# Binder recognition of an Rrf2 family transcriptional regulator

The target is an Rrf2 family transcriptional regulator from Bacillota.

Target sequence: MLQEYFNGKGKIYSVTIMQFTMTTDYALRIVTYLSQKGDVVTTSQLSNELQIPMNYIPKIIKNLKNKKIIYAIEGVKGGYRLAKKPKSITLLDVILATETTMSFNKCLETNGTCSKNCQDSCAIRKILESLQNDMIHQLEKVTFSDLINKEFRDNI

Starting minibinder sequence: DNEEEIRELFRMVERMFMFLMILYRLLAERGKKGGSSLKLMFRILKPMKKLEKLMEMLKKKMKKRN

Predicted structure:
């Protein structure tokens, strides 16, 4: 999916990037909200309470279900709830659920050899790799329990 | 060749910047109540500044091709 858009025209590529970022933002909002409520939440509640357009919710839910972060409950009083406790879900878990591939890794070429004037490109790639690793490290350490915990909030 | 690679790097940097902005906003809303969110926000700000400088450098390289 990202590779197809990555090779497309600039306009199509730009729309894909914007939607990709919004998808992750909305997913983080949904999991945070479910962590706070601890109960079944309907699609309408997610849309209204989190200001997420209804047409975005099905894709986000599919991504979160595929990674077993949430599950659906059927019936009149159905909806969605967490499949794991908030302390078992990291920020990275949710980000990876909405990113079909780690787009950060796509700049790593298989041979990794720069045979021409790639001095700037190699330096930039190395900086990006370092930032990516640091970001992954930080995102692995923050759980949704940390985000909703009063002690996390009261440490001024 | 170099032009396409520079464009790819710019889009990667832009994507990372957008992710950090999302995290910053999430932590900022929680950080209004104080706590560990401030420490994590500071750890995000430094990479964001590096990415911003990198985007400016890449934009200049793309403009020189015009």
């Amino acid at each position: 999916m990202l590779q197809e858009y990555f090779n497309g025209k600039g306009k199509i590529y730009s729309v894909t990037i914007m939607q990709f970022t919004m998808t992750t933002d909305y997913a983080l909002r949904i999991v945070t909200y479910l962590s706070q409520k601890g109960d079944v939440v309907t699609t309408s509640q997610l849309s209204n309470e989190l200001q997420i357009p209804m047409n975005y919710i099905p894709k986000i839910i599919k991504n979160l279900k595929n990674k077993k972060i949430i599950y659906a409950i059927e019936g009149v009083k159905g909806g969605y709830r967490l499949a794991k406790k908030p302390k078992s879900i990291t920020l990275l878990d949710v980000i990876l659920a909405t990113e079909t591939t780690m787009s950060f890794n796509k700049c790593l070429e298989t041979n990794g050899t720069c045979s021409k004037n790639c001095q700037d490109s190699c330096a930039i790639r190395k900086i990006l790799e370092s930032l990516q690793n640091d970001m992954i490290h930080q995102l692995e350490k923050v759980t949704f329990s940390d985000l909703i915990n009063k002690e996390f909030r009261d440490n001024i | 060749d170099n032009e396409e690679e520079i464009r790819e790097l710019f889009r990667m940097v832009e994507r990372m910047f957008m992710f950090l902005m999302i995290l910053y906003r999430l932590l900022a809303e929680r950080g209004k109540k104080g706590g560990s969110s401030l420490k994590l926000m500071f750890r995000i700000l430094k990479p964001m500044k590096k990415l911003e400088k990198l985007m400016e450098m890449l934009k200049k390289k793309m403009k020189k091709r015009n």

All structures and outcomes described here are computed predictions, unverified by measurement.

## Mutant 1

The starting binder, which serves as the current lead, receives Leu9→Met + Arg43→Gln, one substitution in each helix. Neither original residue has assignable contacts, because the binder cannot be placed reliably on the target. For this variant, predicted affinity declines. Its placement is also uncertain, so no contact explains the loss.

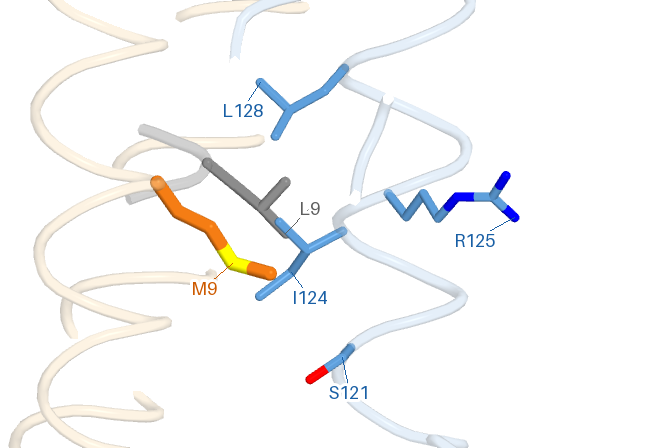
Binder Leu9→Met with target Ile124 and Leu128, showing the old side chain in gray, the new in orange and target residues in blue. The close-ups each come from a single predicted structure, whose polar contacts are dashed; only those that persist from model to model count as bonds in the text.

## Mutant 2

Arg11→Phe + Met12→Ala + Phe19→Trp + Leu27→Met alters the binder's first helix at positions with unknown partners. Should the binder carry these substitutions, its affinity is expected to fall. Redistributing hydrophobic bulk yields no dependable binding mode, and the cause remains open.

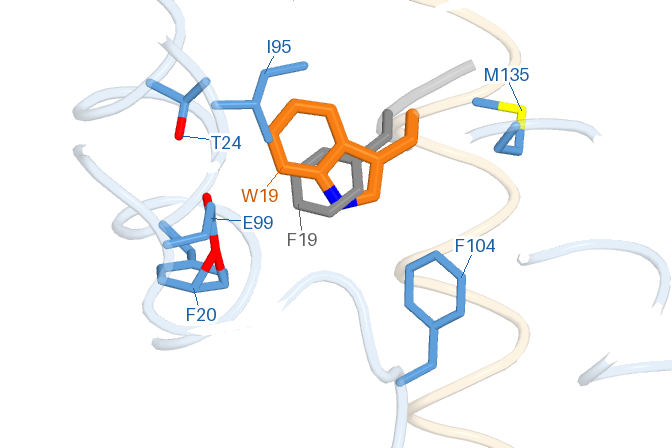
Binder Phe19→Trp with target Phe20, Ile95 and Phe104.

## Mutant 3

Leu9→Glu + Leu23→Gln replaces two binder leucines, neither with assigned contacts, by polar residues. Looking at this pair, the predicted binding verdict is unfavorable. Lost hydrophobic surface may matter, but the modelled complex is too uncertain to tell.

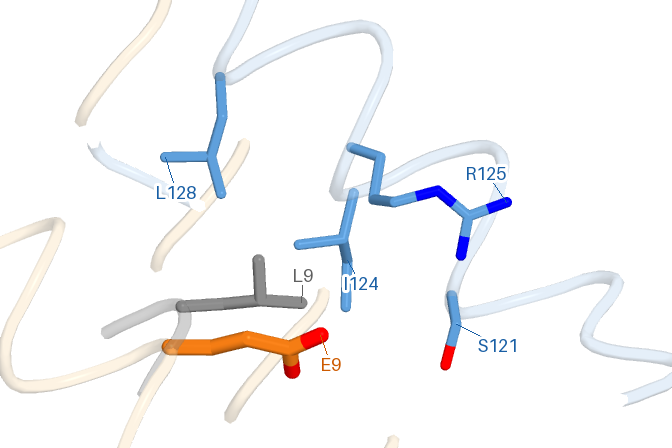
Binder Leu9→Glu with target Ile124, Arg125 and Leu128.

## Mutant 4

Leu23→Met + Gly34→Asp + Ser37→Tyr + Leu51→Tyr spans both binder helices and their connecting loop, again without known partners. For this mutant, computed affinity declines. No trustworthy arrangement emerges to explain why, and the starting binder remains the current lead.

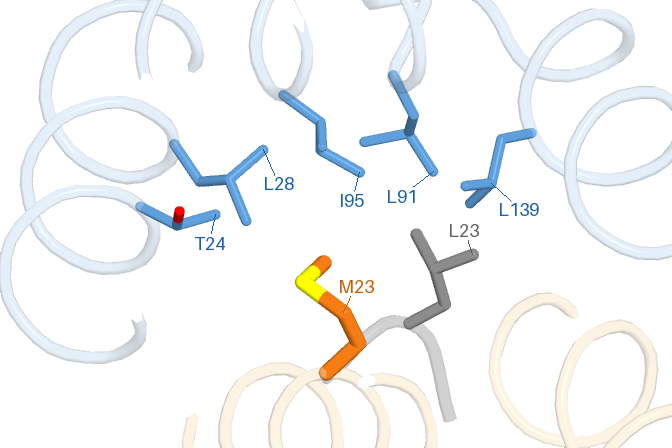
Binder Leu23→Met with target Leu91, Ile95 and Leu139.

## Mutant 5

Lys32→Ile + Met62→Leu changes the binder's loop and second helix, where the original contacts are undefined. Should the binder carry both, its affinity is predicted to rise, and this mutant becomes the current lead. A defined complex now appears, yet neither new residue touches the target consistently. The benefit may be indirect, perhaps through the binder's own conformation.

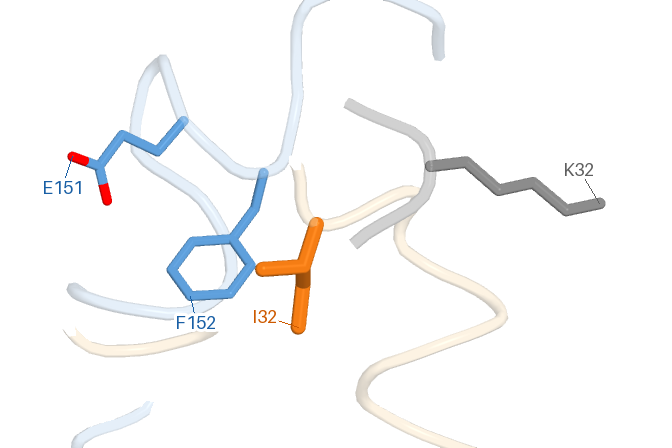
Binder Lys32→Ile with target Glu151 and Phe152, the old binder superimposed on the new pose.

## Mutant 6

Met12→Glu + Phe17→Ser + Leu58→Ala replaces three hydrophobic binder residues. Met12 rests against target Phe104 and Leu128, binder Leu58 meets target Ile124, and binder Phe17 has no regular partner. The modelled binding verdict is strongly unfavorable. The complex loses its defined arrangement, possibly because a charge enters a nonpolar patch or the helices pack together less well.

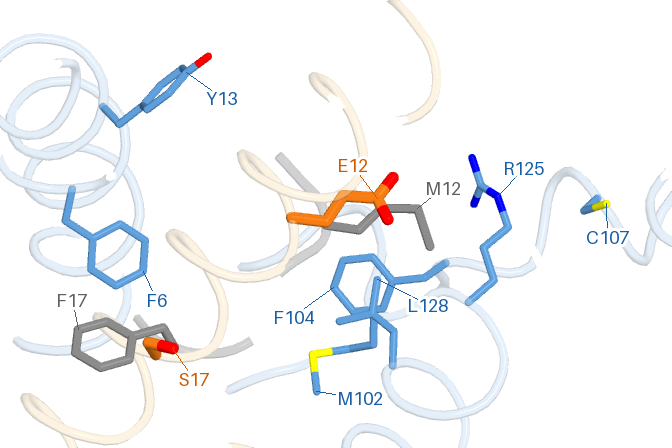
Binder Met12→Glu + Phe17→Ser with target Phe6, Tyr13, Phe104 and Leu128.

## Mutant 7

Glu5→Arg + Arg25→Tyr involves two salt bridges. Binder Glu5 pairs with target Arg125 and touches Ser121, while binder Arg25 pairs with target Asp25 near the like-charged Arg29. For this variant, predicted affinity drops sharply. The binder can no longer be placed with confidence. Charge reversal opposite target Arg125 is a plausible cause, although either substitution could contribute.

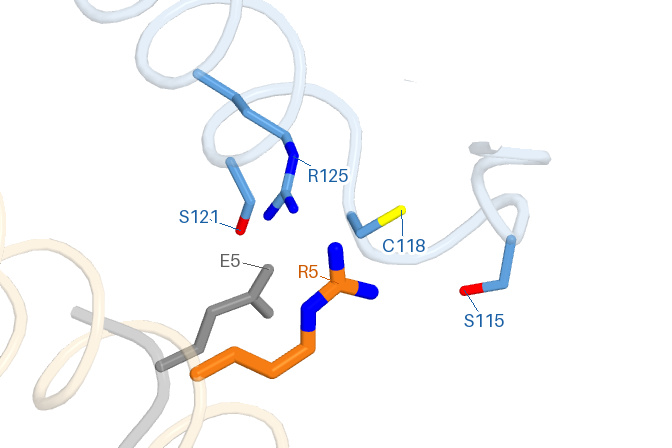
Binder Glu5→Arg with target Ser121 and Arg125.

## Mutant 8

In Phe10→Tyr + Leu26→Phe, the original binder Phe10 lacks a consistent contact and Leu26 lies against target Leu28. Should the binder carry this pair, its affinity is expected to rise, and both are carried forward.

Binder Phe26 reaches target Leu147 as well as Leu28, suggesting that the ring fills a hydrophobic site more fully, while binder Tyr10 gains no partner. The binder also shifts, separating its Arg25 from target Asp25 and Arg29, so that salt bridge appears dispensable.

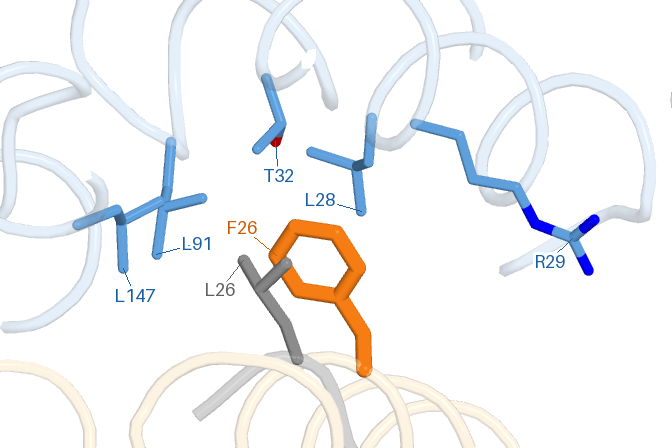
Binder Leu26→Phe with target Leu28 and Leu147.

## Mutant 9

Leu23→Glu + Lys50→Ile changes binder residues that touch target Leu139 and Ile127, respectively. Looking at these substitutions, the computed binding verdict is strongly unfavorable. No reliable binding mode survives. The cost of stripping water from a carboxylate beside a leucine offers a likely, though unproven, explanation.

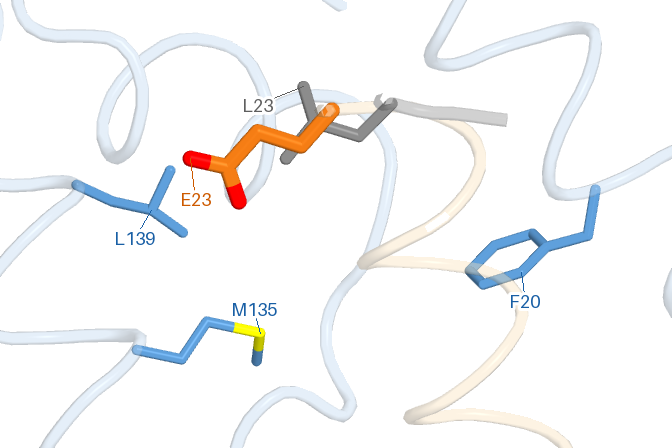
Binder Leu23→Glu with target Phe20, Met135 and Leu139.

## Mutant 10

The binder receives Asn2→Asp + Ile22→Met + Lys50→Ile + Leu58→Arg. Its Asn2 and Ile22 have no lasting contacts, while Lys50 and Leu58 meet target Ile127 and Ile124, respectively. For this variant, predicted affinity holds roughly steady, and the current lead stays.

In a shifted complex, binder Asp2 touches target Cys118, and binder Met22 spreads across target Thr21, Thr24, Asp25 and Leu28. Binder Ile50 meets target Ile124 as binder Arg58 disengages. Gains and losses may cancel. Tolerance of Lys50→Ile here points toward Leu23→Glu as the liability in mutant 9.

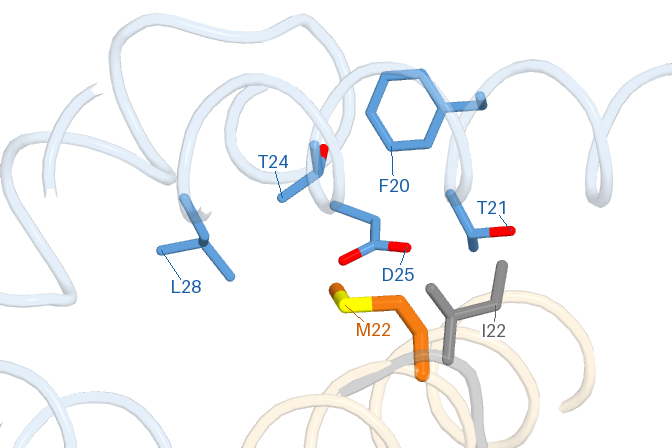
Binder Ile22→Met with target Thr21, Thr24, Asp25 and Leu28.

## Mutant 11

Of the binder residues replaced in Glu14→Met + Ile22→Thr + Ser36→Lys, only Ser36 has a consistent partner, target Asp146. Should the binder carry all three, its modelled affinity rises, making this the current lead. Binder Lys36 forms a salt bridge with target Asp146, binder Thr22 touches target Phe20, and binder Met14 remains unengaged. The charge pair plausibly helps, though its share is not isolated.

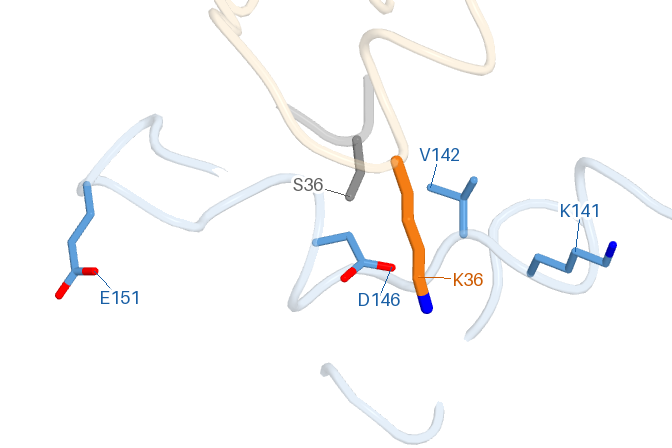
Binder Ser36→Lys with target Val142 and Asp146.

## Mutant 12

The substitutions are Met12→Gln + Arg15→Glu + Phe19→Leu + Arg43→Ala. Binder Met12 contacts target Phe104 and Leu128, and binder Arg15 contacts target Met102. Binder Phe19 sits among target Met18, Gln19, Phe20, Ile95 and Leu139, while binder Arg43 hydrogen-bonds to target Gln138. The predicted binding verdict is favorable, and all four are retained.

Binder Glu15 now hydrogen-bonds to target Ser103 and touches Phe20, and binder Leu19 fits against target Thr24, Ile95 and Phe104. Binder Gln12 only grazes the surface, and Ala43 still meets target Gln138 without the hydrogen bond. Smaller side chains may let the helices reseat, since binder Met18, Leu23 and Leu40 gain contacts with target Ile17, Ile95 and Leu139, respectively.

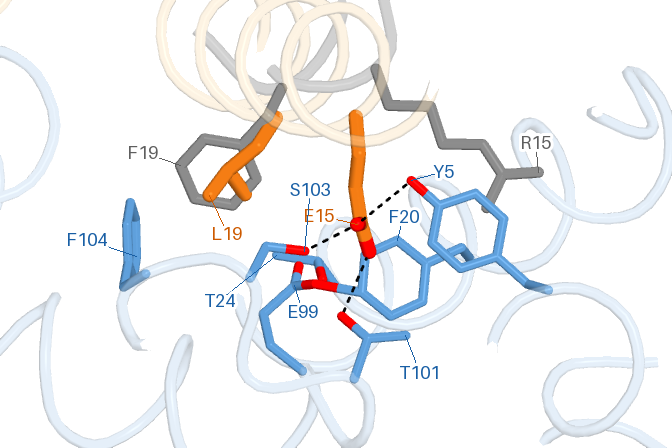
Binder Phe19→Leu + Arg15→Glu with target Phe20, Thr24, Ser103 and Phe104.

## Mutant 13

Phe26→Thr + Lys61→Glu replaces the binder's ring against target Leu28 and Leu147 and its salt-bridge partner for target Asp120. For this variant, computed affinity declines steeply. Binder Thr26 hydrogen-bonds to target Asp25 and keeps Leu28 but loses Leu147. Binder Glu61 faces target Asp120, and binder Arg30 approaches target Arg29. Reduced burial and like-charge repulsion probably both contribute.

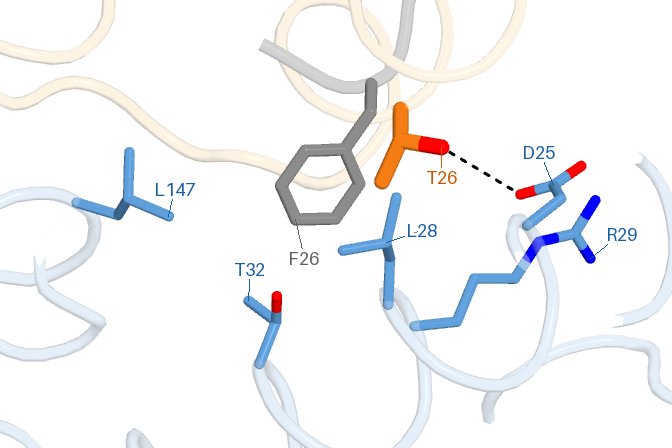
Binder Phe26→Thr with target Asp25, Leu28 and Leu147.

## Mutant 14

The binder receives Glu5→Gln + Tyr10→Trp + Met16→Thr + Lys36→His. Its Glu5 and Lys36 pair with target Arg125 and Asp146, its Tyr10 has no steady partner, and its Met16 nestles among target Phe104, Leu128, Leu131 and Gln132. Should it carry this set, affinity is expected to fall markedly.

Both salt bridges disappear as the binder moves, and its Thr16 offers only a hydrogen bond to target Gln132. New contacts from binder Trp10 and His36 to target Tyr5 and Arg153 apparently cannot replace the lost charge pairing and packing.

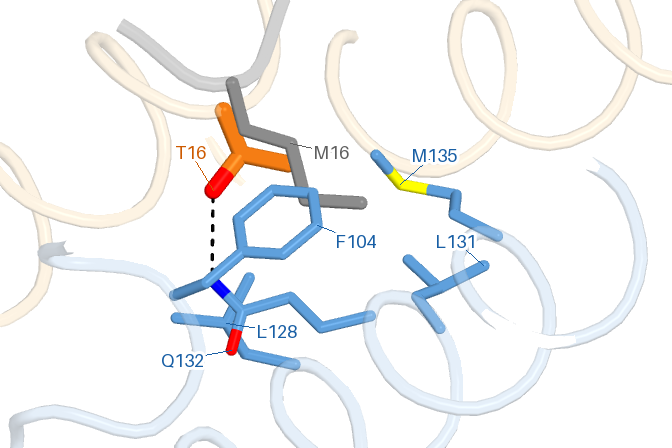
Binder Met16→Thr with target Phe104, Leu128, Leu131 and Gln132.

## Mutant 15

Glu5→Trp + Phe26→Ser changes the binder's partner for target Arg125 and its ring against target Leu28 and Leu147. Looking at this pair, the modelled binding verdict is strongly unfavorable. In the repositioned binder, Trp5 leans on target Ser121 and Arg125 without a salt bridge. Binder Ser26 hydrogen-bonds to target Asp25 but leaves both leucines. As in mutant 13, that bond seems a poor exchange for aromatic packing, though the effects are not separated.

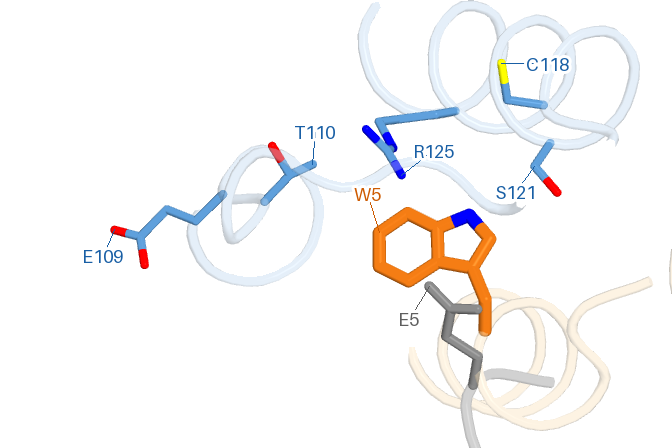
Binder Glu5→Trp with target Ser121 and Arg125.

## Mutant 16

In Asn2→Glu + Glu8→Arg + Arg30→Leu + Pro47→Ile, binder Asn2 and Glu8 start without regular partners, while Arg30 and Pro47 touch target Thr32 and Met135, respectively. For this variant, predicted affinity improves, and it becomes the current lead.

The binder shifts, its Glu2 hydrogen-bonding to target Ser121 and its Leu30 meeting target Leu147. Binder Ile47 covers target Leu131, Asp134 and Met135, and removing proline may also steady the second helix. Together these changes seem to outweigh placing binder Arg8 near the like-charged target Arg125.

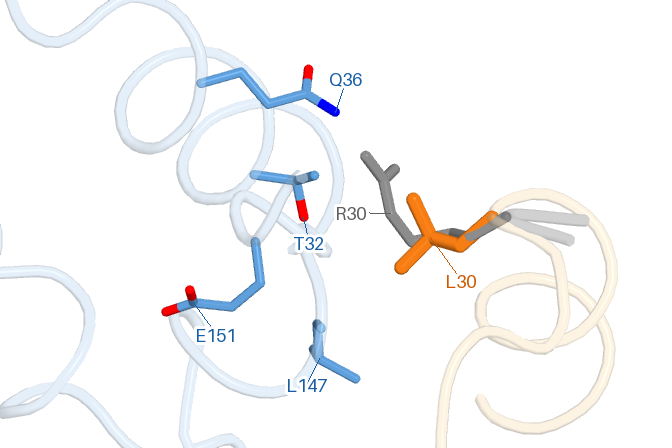
Binder Arg30→Leu with target Thr32 and Leu147.

## What the target favors

Mutant 16 is the best design overall, accumulating the substitutions of mutants 5, 8, 11, 12 and 16. Its interface is modelled confidently, and its predicted binding is far better than that of the starting binder.

Final sequence: DEEEEIRRLYRQVMEMFMLLMTLYRFLAELGIKGGKSLKLMFAILKIMKKLEKLMEMLKKKLKKRN

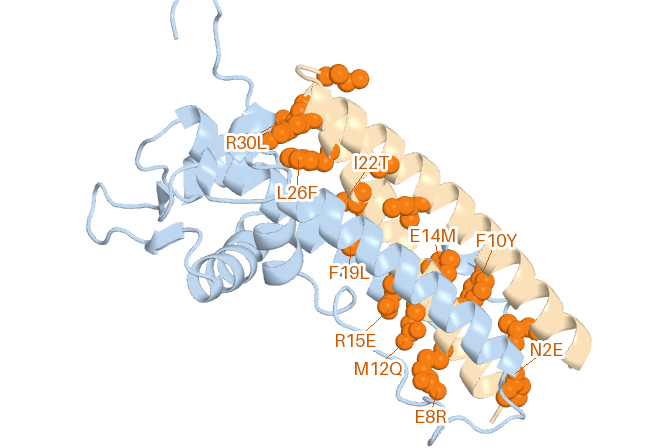
The final complex, with the target in pale blue, the binder in pale orange and side chains that differ from the start as orange spheres.

The predictions favor a long hydrophobic face built from both binder helices. Binder Met16 and Ile47 cover target Leu131 and Met135, while binder Leu19 and Leu23 meet target Ile95. Binder Leu9, Val13, Leu54, Met57 and Leu58 line the target stretch from Ile124 to Leu128. At binder position 26, an aromatic ring best spans target Leu28 and Leu147 among the residues tried, with binder Leu30 alongside.

They also favor complementary charges around that face: an acid at binder position 5 for target Arg125, and lysines at binder positions 36 and 61 for target Asp146 and Asp120.

Because substitutions always come in groups, individual preferences remain inferences. With that limit, the predictions argue against neutralizing or reversing those charges, placing a charged or polar residue at binder position 23, or trading the nonpolar bulk at positions 16 and 26 for small hydrogen-bonding side chains.